# Swaps in a minibinder against Daro_3028

The surface covered by this 81-residue minibinder is a mostly helical patch of Daro_3028, a nucleotide-binding protein from Dechloromonas aromatica. Two stretches of the target chain form it, mixing aromatic, polar and charged side chains.

Target sequence: MPSFDFTSEADMVGLKNAIDVTSRQIDNRYDFKGTSAKVELNEKDKVITLWGDSDFQLDQIKDLLFPAMEKKEKESVKRLDHQKVVSVSGNKVKQEMKIKDGIDSDLAKKIVKLVKDGKLKVQASIQGDTVRVQGAKRDDLQGCIALITKSITDFPIKYGNFRD

Starting binder: MGGLNYDQAKAVLLALLRIALRLLERSRNRFGKEDPRTKKGPRRARKPQAEGQTAHDNRDTAAFIRLAYEAIETIQYFQSL

A model of the two together, with the target as the first chain:
């Protein structure tokens, strides 16, 4: 039976490269010298941490980081779950951004519902951090891809692992 | 501000930008990021920061002096809120 998977594996190597580029850009900014401006990636926990002297400086770091991320993986900024900006000692702030890697349970359920409500001749099932789609005809699988790609625009959805 | 050398002009702009950024942050905390009184604040800060980077890269003293006058205008705007 023909099938494929919806997936959303993050490019963590590309992300590390984007962090390194951003760190060098921060070091090169004359107006950041003497400030707490900093970006770090915890690869194990999949968390990006920004430090700055103000919320505005955090936004300035994002102006450097987000283009660098998008250059390595298209739509990768959409993976970021922005945590609240918190105050740290010395009148400085920090912000964590959690990286969504894979399709979480809520998004997987949304995909399954969209497939069912679209009355497509396919079956969608949740497979951990992916969603498997099976159907008798390849045209029906392509219709499902088109529906989901059109319907879900706030997170990077990929598809592959086609089988007969 | 005539008579300033490169290092002095750069230091003056940096000091004024830090004041402008502090006032911007106060205004955004007081009125919210989307308030019309503060909404253009980020642009007012980003423009002289970007042009200042060019002045830094080119060691352009006159540009830093010009940008310092623009930063004073931004400070006066935020002080008037």
């Amino acid at each position: 039976m023909p099938s494929f998977d919806f997936t959303s594996e993050a490019d963590m190597v590309g992300l590390k490269n984007a962090i390194d580029v951003t760190s060098r850009q921060i070091d090169n900014r004359y107006d950041f010298k003497g400030t707490s401006a900093k970006v770090e990636l915890n690869e194990k926990d999949k968390v990006i941490t920004l430090w700055g002297d103000s919320d505005f400086q955090l936004d300035q770091i994002k102006d450097l980081l987000f283009p660098a991320m998008e250059k390595k993986e298209k739509e990768s900024v959409k993976r970021l779950d922005h945590q609240k900006v918190v105050s740290v000692s010395g009148n400085k702030v920090k912000q964590e951004m959690k990286i969504k890697d894979g399709i979480d349970s809520d998004l997987a359920k949304k995909i399954v519902k969209l497939v069912k409500d679209g009355k497509l001749k396919v079956q969608a099932s949740i497979q951990g951090d992916t969603v498997r789609v099976q159907g008798a005809k390849r045209d029906d699988l392509q219709g499902c891809i088109a529906l989901i790609t059109k319907s879900i625009t706030d997170f990077p959805i990929k598809y592959g692992n086609f089988r007969d | 501000m005539g008579g300033l050398n490169y290092d002095q002009a750069k230091a003056v702009l940096l000091a004024l930008l830090r004041i402008a950024l502090r006032l911007l942050e106060r205004s955004r905390n007081r009125f919210g990021k989307e308030d019309p009184r503060t909404k253009k604040g980020p642009r007012r800060a980003r423009k002289p920061q970007a042009e200042g980077q060019t002045a830094h890269d080119n060691r352009d003293t006159a540009a830093f002096i010009r940008l310092a006058y623009e930063a004073i205008e931004t400070i006066q705007y935020f002080q008037s809120l």

All structures and binding outcomes here were computed, not measured. Each mutant of the binder was compared with the working design, the best one up to that point.

## Pro42→Leu, Gln53→Leu and His56→Lys

Together, Pro42→Leu, Gln53→Leu and His56→Lys in helix 2 lowered predicted affinity. Neither the start nor the mutant could be placed reliably on the target, so contacts offered no explanation.

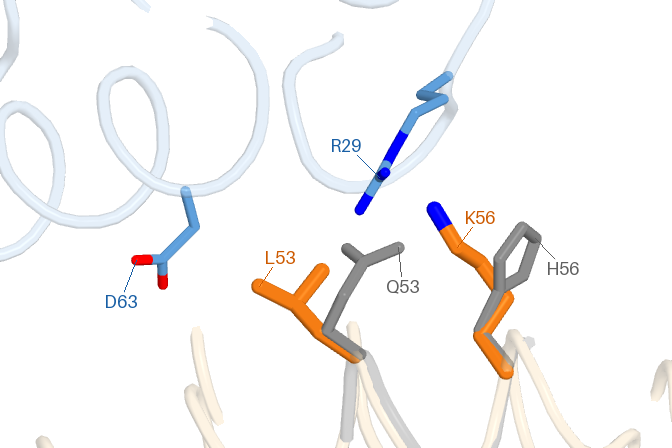
Gln53→Leu and His56→Lys near target Arg29 and Asp63, with the old binder laid onto the new pose; old side chains are gray, new ones orange and target residues blue. Each close-up shows one of several predicted models, with close polar atoms joined by dashes; the text follows the consensus of the predictions, so the two can differ.

## Leu14→Ala

Leu14→Ala, in helix 1, was predicted to be damaging. Alanine offered less hydrophobic surface, but with both poses uncertain, no particular contact could be blamed.

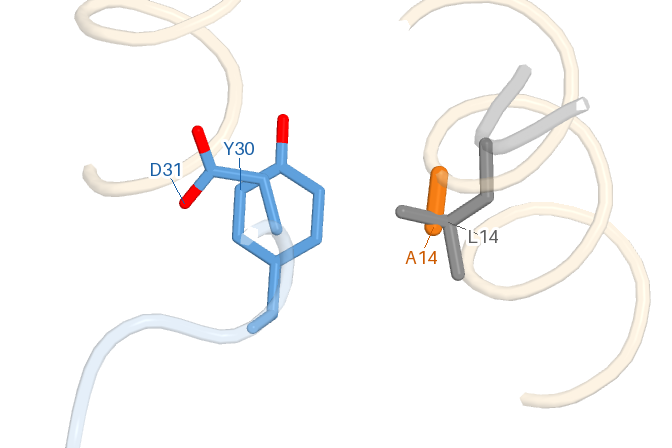
Leu14→Ala near target Tyr30 and Asp31.

## Leu14→Glu

Predicted affinity was also lower with Leu14→Glu, and the placement remained unresolved. Since both a small and a charged replacement did worse, the position may prefer leucine's nonpolar bulk.

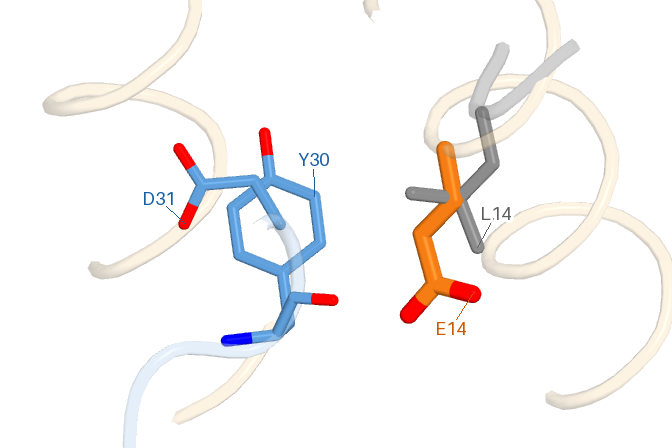
Leu14→Glu near target Tyr30 and Asp31.

## Gln53→Asn

Gln53→Asn, in helix 2, lowered predicted affinity. The swap kept the amide on a chain one carbon shorter, suggesting that reach mattered, though there was no dependable pose to confirm it.

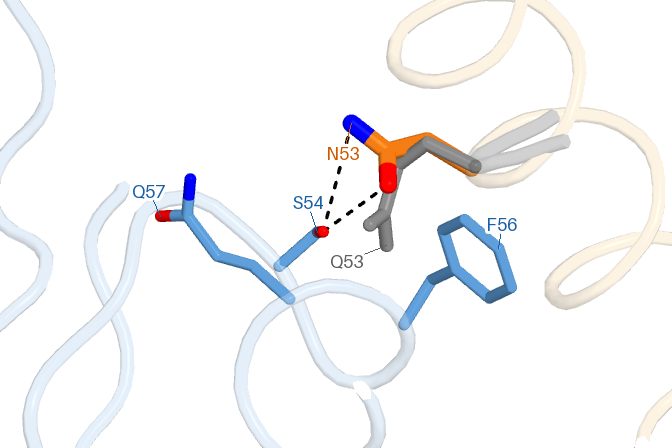
Gln53→Asn near target Ser54, Phe56 and Gln57, with the old binder overlaid on the new pose.

## Ala45→Val

Ala45→Val was predicted to be advantageous and entered the working design. The binder now took a credible pose, with this helix 2 valine against target Phe56. Its two extra methyl groups plausibly gave the ring more surface to rest on.

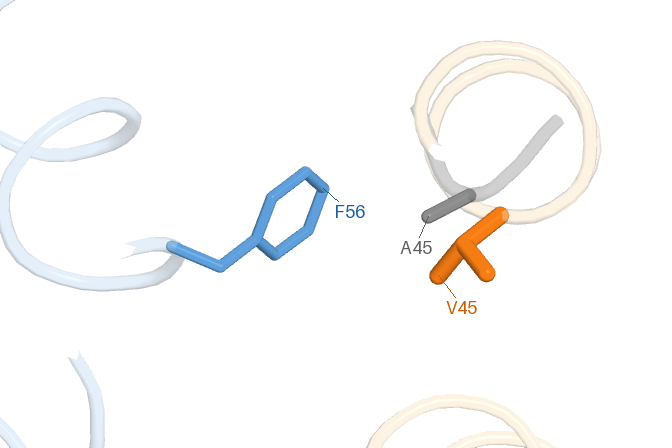
Ala45→Val beside target Phe56.

## Leu14→Tyr, Arg18→Asp and Leu24→Lys

Combining Leu14→Tyr, Arg18→Asp and Leu24→Lys in helix 1 made predicted affinity much lower. Leu14 had lain against target Asp31, Arg18 had hydrogen-bonded to the backbone of target Lys33, and Leu24 had touched target Phe56. The mutant no longer docked convincingly, and the three effects could not be separated.

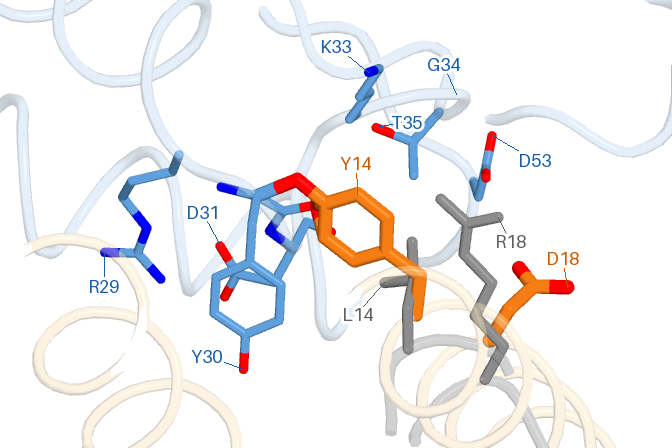
Leu14→Tyr and Arg18→Asp near target Tyr30, Asp31 and Lys33.

## Pro42→Glu

Pro42→Glu gave much higher predicted affinity and was carried forward. Both side chains lay against target Phe56, but proline lacks a backbone NH, so replacing it may have let helix 2 settle better. Binder Leu14 gained contact with target Tyr30, the backbone of binder Pro48 hydrogen-bonded to that tyrosine, and binder Arg28 reached target Phe56. In exchange, binder Arg18 lost its bond to target Lys33, and binder Val45 left the phenylalanine.

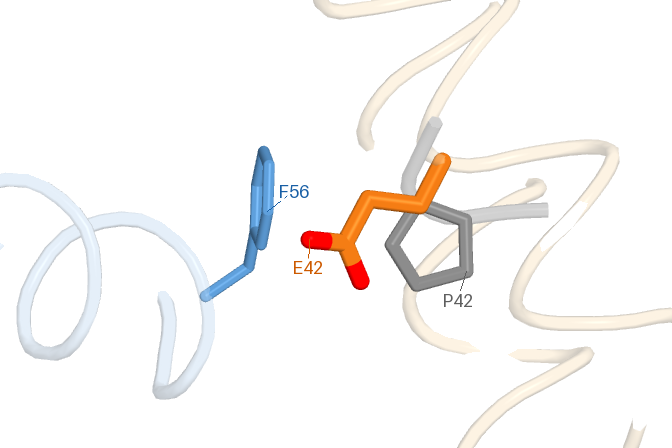
Pro42→Glu beside target Phe56.

## Gln53→His

Gln53→His was predicted to be damaging. Glutamine had rested on target Tyr30 while hydrogen-bonding to the target backbone at Asn28 and Tyr30. Histidine touched target Arg29 and Tyr30 but made neither bond, and the one from binder Pro48 also disappeared. Packing apparently could not replace the flexible amide's bonds.

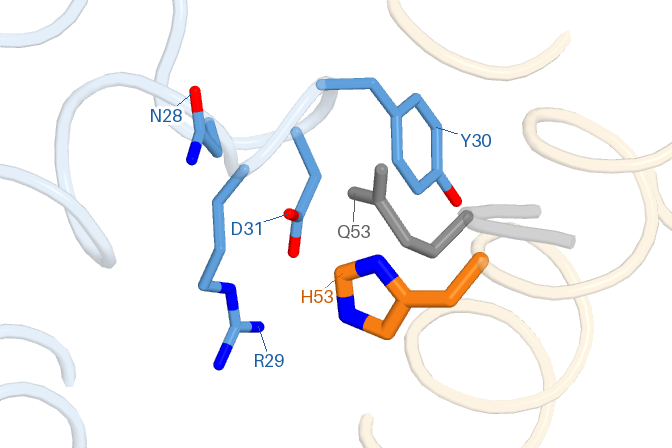
Gln53→His near target Asn28, Arg29, Tyr30 and Asp31.

## Arg18→Val, Glu42→Arg and Arg46→Phe

Predicted affinity fell sharply with Arg18→Val, Glu42→Arg and Arg46→Phe, and the pose became uncertain. Arg18 had only grazed target Gly34, whereas Glu42 and Arg46 had both contacted target Phe56, and Arg46 had formed a salt bridge with target Asp63. Losing that bridge was a plausible cost, but no mutant isolated it.

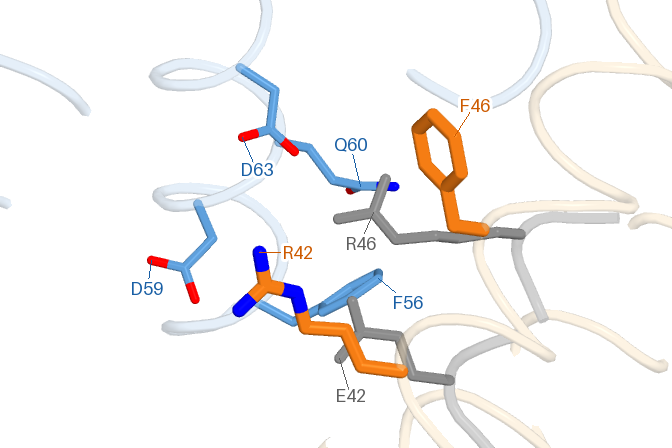
Glu42→Arg and Arg46→Phe near target Phe56, Asp59, Gln60 and Asp63.

## Tyr6→Phe

Tyr6→Phe was predicted to be tolerated but brought no clear gain, so the working design kept tyrosine. Neither ring at this helix 1 position held a lasting target contact, which probably made the hydroxyl dispensable.

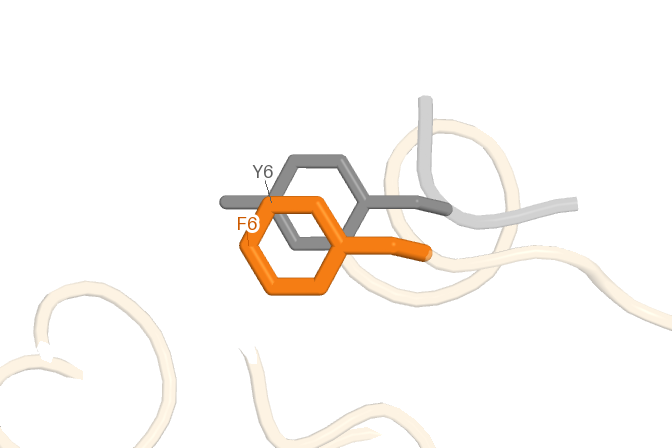
Tyr6→Phe, with no target residue close enough to draw.

## Gln53→Glu

With Gln53→Glu, predicted affinity was lower. Glutamate lay against target Arg29 and Tyr30 but lost both bonds to the backbone. Although shaped like glutamine, its charged side chain cannot donate hydrogen bonds, and nearby target Asp31 probably repelled it.

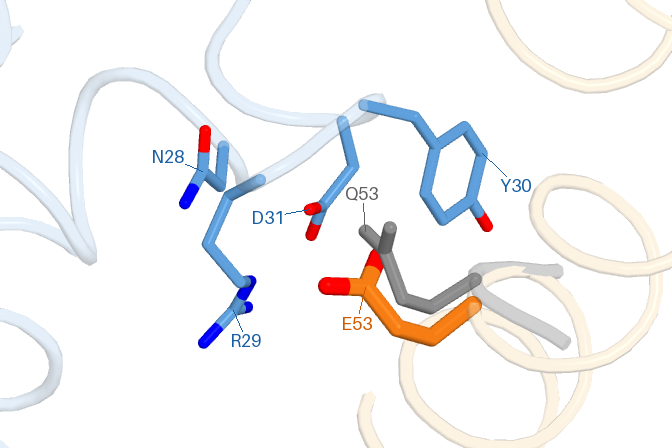
Gln53→Glu near target Asn28, Arg29, Tyr30 and Asp31.

## Arg28→Leu

Arg28→Leu, in helix 1, was predicted to be severely damaging. Arginine had done two jobs, leaning on target Phe56 and forming a salt bridge with target Asp59. Leucine made no consistent contact, and the binder adopted a different pose, suggesting that arginine had helped orient it.

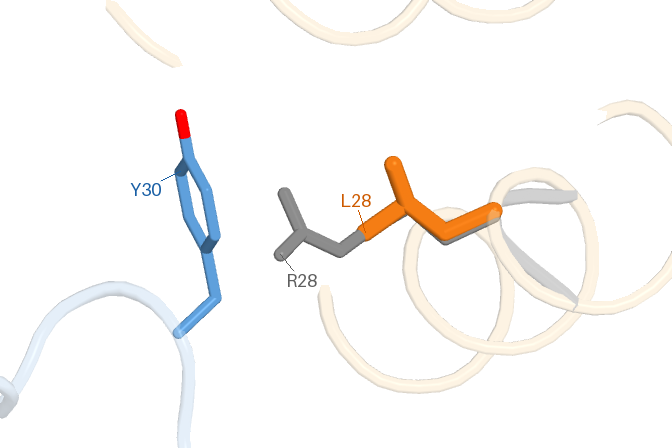
Arg28→Leu with target Tyr30, the old binder overlaid on the new pose.

## Gln53→Trp

Gln53→Trp lowered predicted affinity greatly. Tryptophan traded glutamine's two bonds for one to the backbone of target Asp27, and lay against target Asn28, Tyr30 and Lys33. The pose shifted, perhaps to accommodate the bulky ring: binder Leu21 moved from target Phe56 to Asp31, and binder Arg28 lost its bridge to target Asp59.

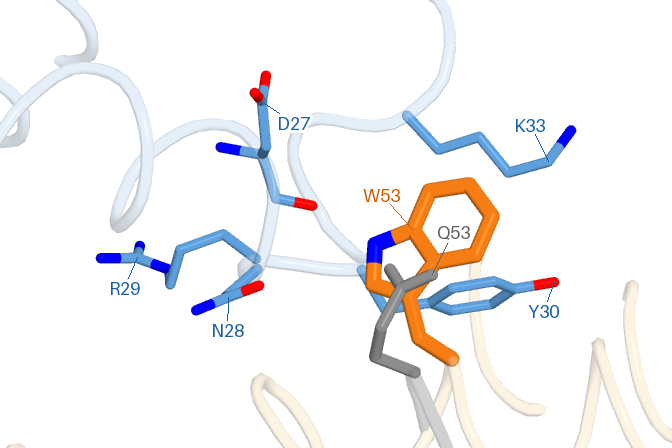
Gln53→Trp near target Asp27, Asn28, Tyr30 and Lys33, with the old binder overlaid on the new pose.

## Leu21→Tyr

The helix 1 swap Leu21→Tyr was predicted to be damaging. Tyrosine kept leucine's contact with target Phe56 and added a hydrogen bond to target Asp31, while binder Arg18 gained bonds to the target backbone. However, binder Gln49 lost its bonds to target Asp31 and Gln60, as did binder Pro48 to target Tyr30. The larger side chain may have disrupted a better polar network than it created.

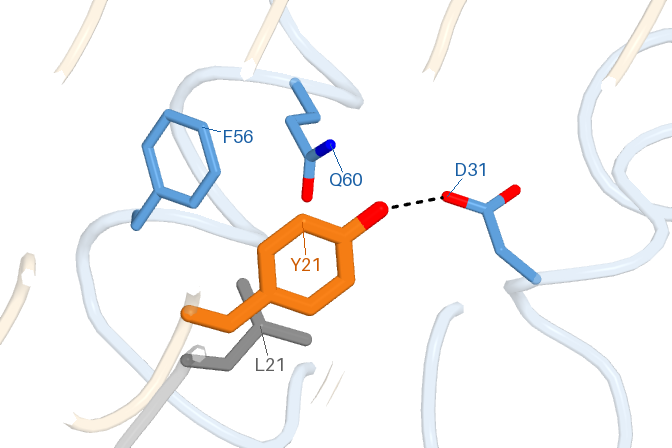
Leu21→Tyr near target Asp31, Phe56 and Gln60.

## Arg28→Thr

Predicted affinity was much lower for Arg28→Thr. Like leucine, threonine held neither target Phe56 nor Asp59, and the binder sat differently. With both a nonpolar and a small polar replacement faring badly, arginine's length and charge seemed the likely requirements.

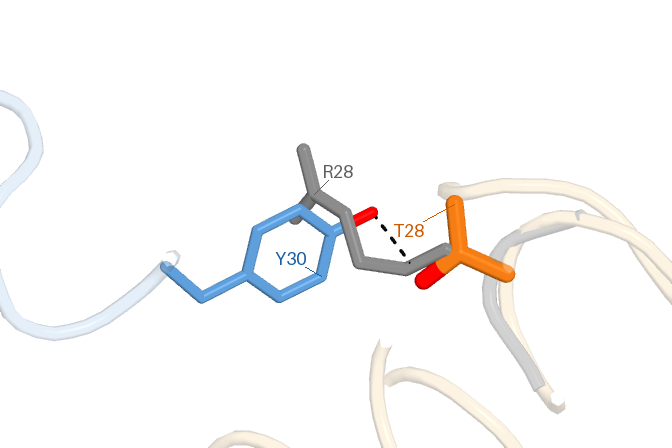
Arg28→Thr with target Tyr30, the old binder overlaid on the new pose.

## Glu42→Tyr

Glu42→Tyr was predicted to be strongly damaging. Tyrosine still touched target Phe56 and also reached target Gln60, but binder Leu21 and Arg46 came off the phenylalanine, and binder Arg28 switched its bridge from target Asp59 to Asp55. The ring probably crowded its neighbours, so avoiding proline was not all this position required.

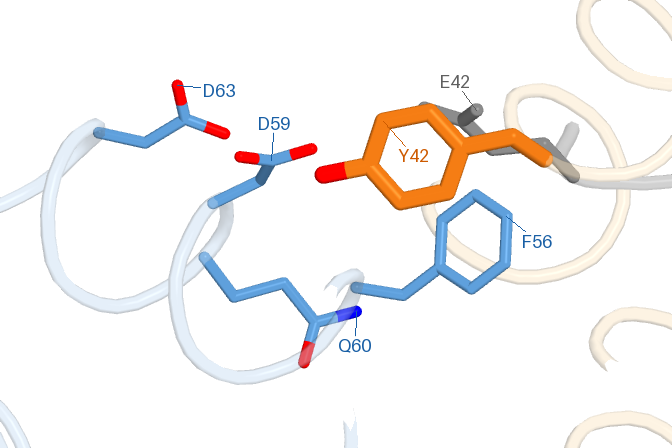
Glu42→Tyr near target Phe56, Asp59, Gln60 and Asp63.

## Leu13→His, Pro48→Ile and Phe78→Leu

The mutant carrying Leu13→His, Pro48→Ile and Phe78→Leu had higher predicted affinity and became the working design. In helix 1, Leu13 had only brushed target Tyr30, whereas histidine packed against it and hydrogen-bonded to it. Ile48 gave up the backbone bond to that tyrosine, though removing another proline may have steadied helix 2. Position 78, in helix 3, had no stable target contact before or after.

Elsewhere, binder Leu14 left target Asp31, while binder Glu25 gained contact with target Ser54 and bonds to the target backbone at Asp55 and Phe56. No single swap could be credited.

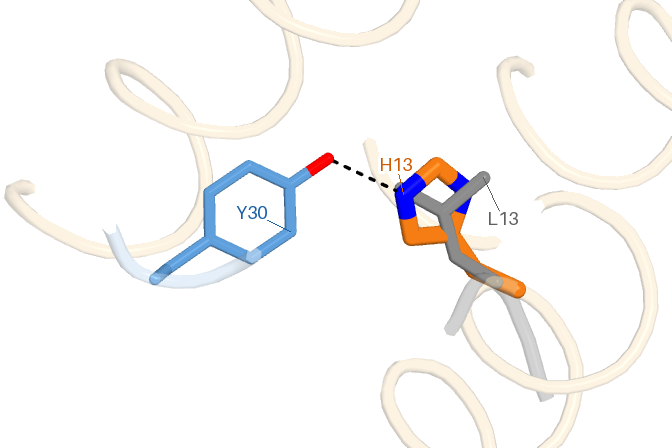
Leu13→His beside target Tyr30.

## Leu24→Ser

Leu24→Ser lowered predicted affinity. Leucine had reached from helix 1 to target Phe56, while the small, polar serine kept no contact. Binder Glu25 also lost its bond to that residue's backbone, and binder Arg28 lost a salt bridge with target Asp55. Leucine thus seemed both to cover the ring and to support nearby polar contacts.

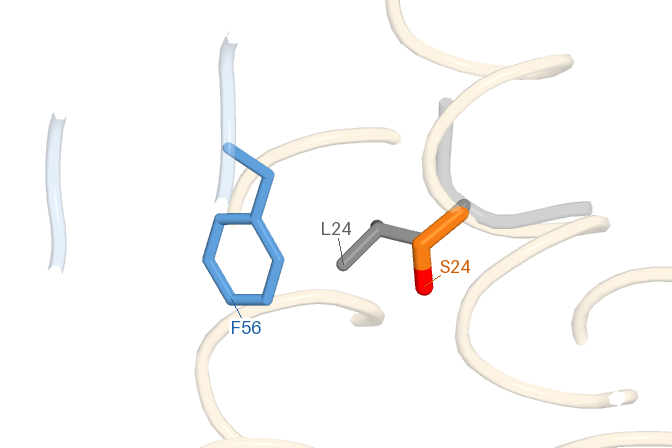
Leu24→Ser beside target Phe56.

## Ala45→Val, Pro42→Glu, Leu13→His, Pro48→Ile and Phe78→Leu together

The best design overall carried these five swaps, with a confidently modelled interface and much higher predicted affinity than the start.

Final binder: MGGLNYDQAKAVHLALLRIALRLLERSRNRFGKEDPRTKKGERRVRKIQAEGQTAHDNRDTAAFIRLAYEAIETIQYLQSL

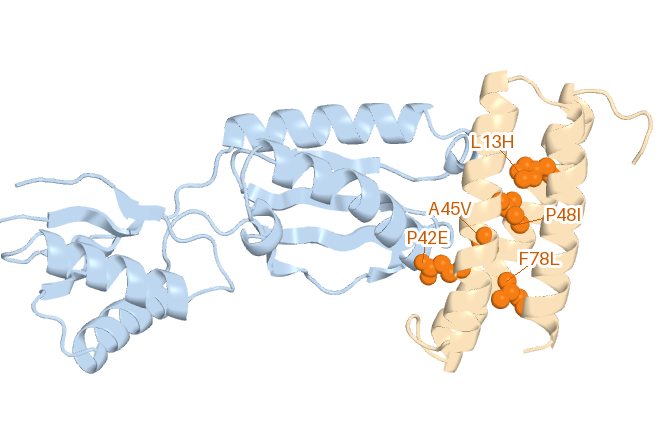
The final complex, with the target pale blue, the binder pale orange and side chains that differ from the start as orange spheres.

## What this target wants from a binder

The predictions favored a binder that surrounded two target rings, Phe56 and Tyr30. Target Phe56 was covered by the binder's aliphatic Leu21, Leu24 and Val45 and its flexible, charged Arg28, Glu42 and Arg46. Target Tyr30 was met by binder Leu14, His56 and Phe64, along with His13 and Gln53, which combined packing with hydrogen bonding. At position 53, glutamine was favored over every alternative tried, probably because its amide could reach the target backbone.

Around the rings, the favored design matched the target's acids with long basic side chains: binder Arg28 paired with target Asp55 and Asp59, the binder's own Lys33 with target Asp59, and binder Arg46 with target Asp63. Binder Arg18 and Glu25 bonded to the target backbone, and binder Gln49 linked target Asp31 and Gln60.

The predictions argued against shorter, uncharged residues at binder position 28, a small polar one at 24, alanine or glutamate at 14, proline at 42, and tyrosine at 21 or 42. Larger aromatic side chains at 21, 42 and 53 each made new contacts, but existing ones were lost and predicted affinity fell.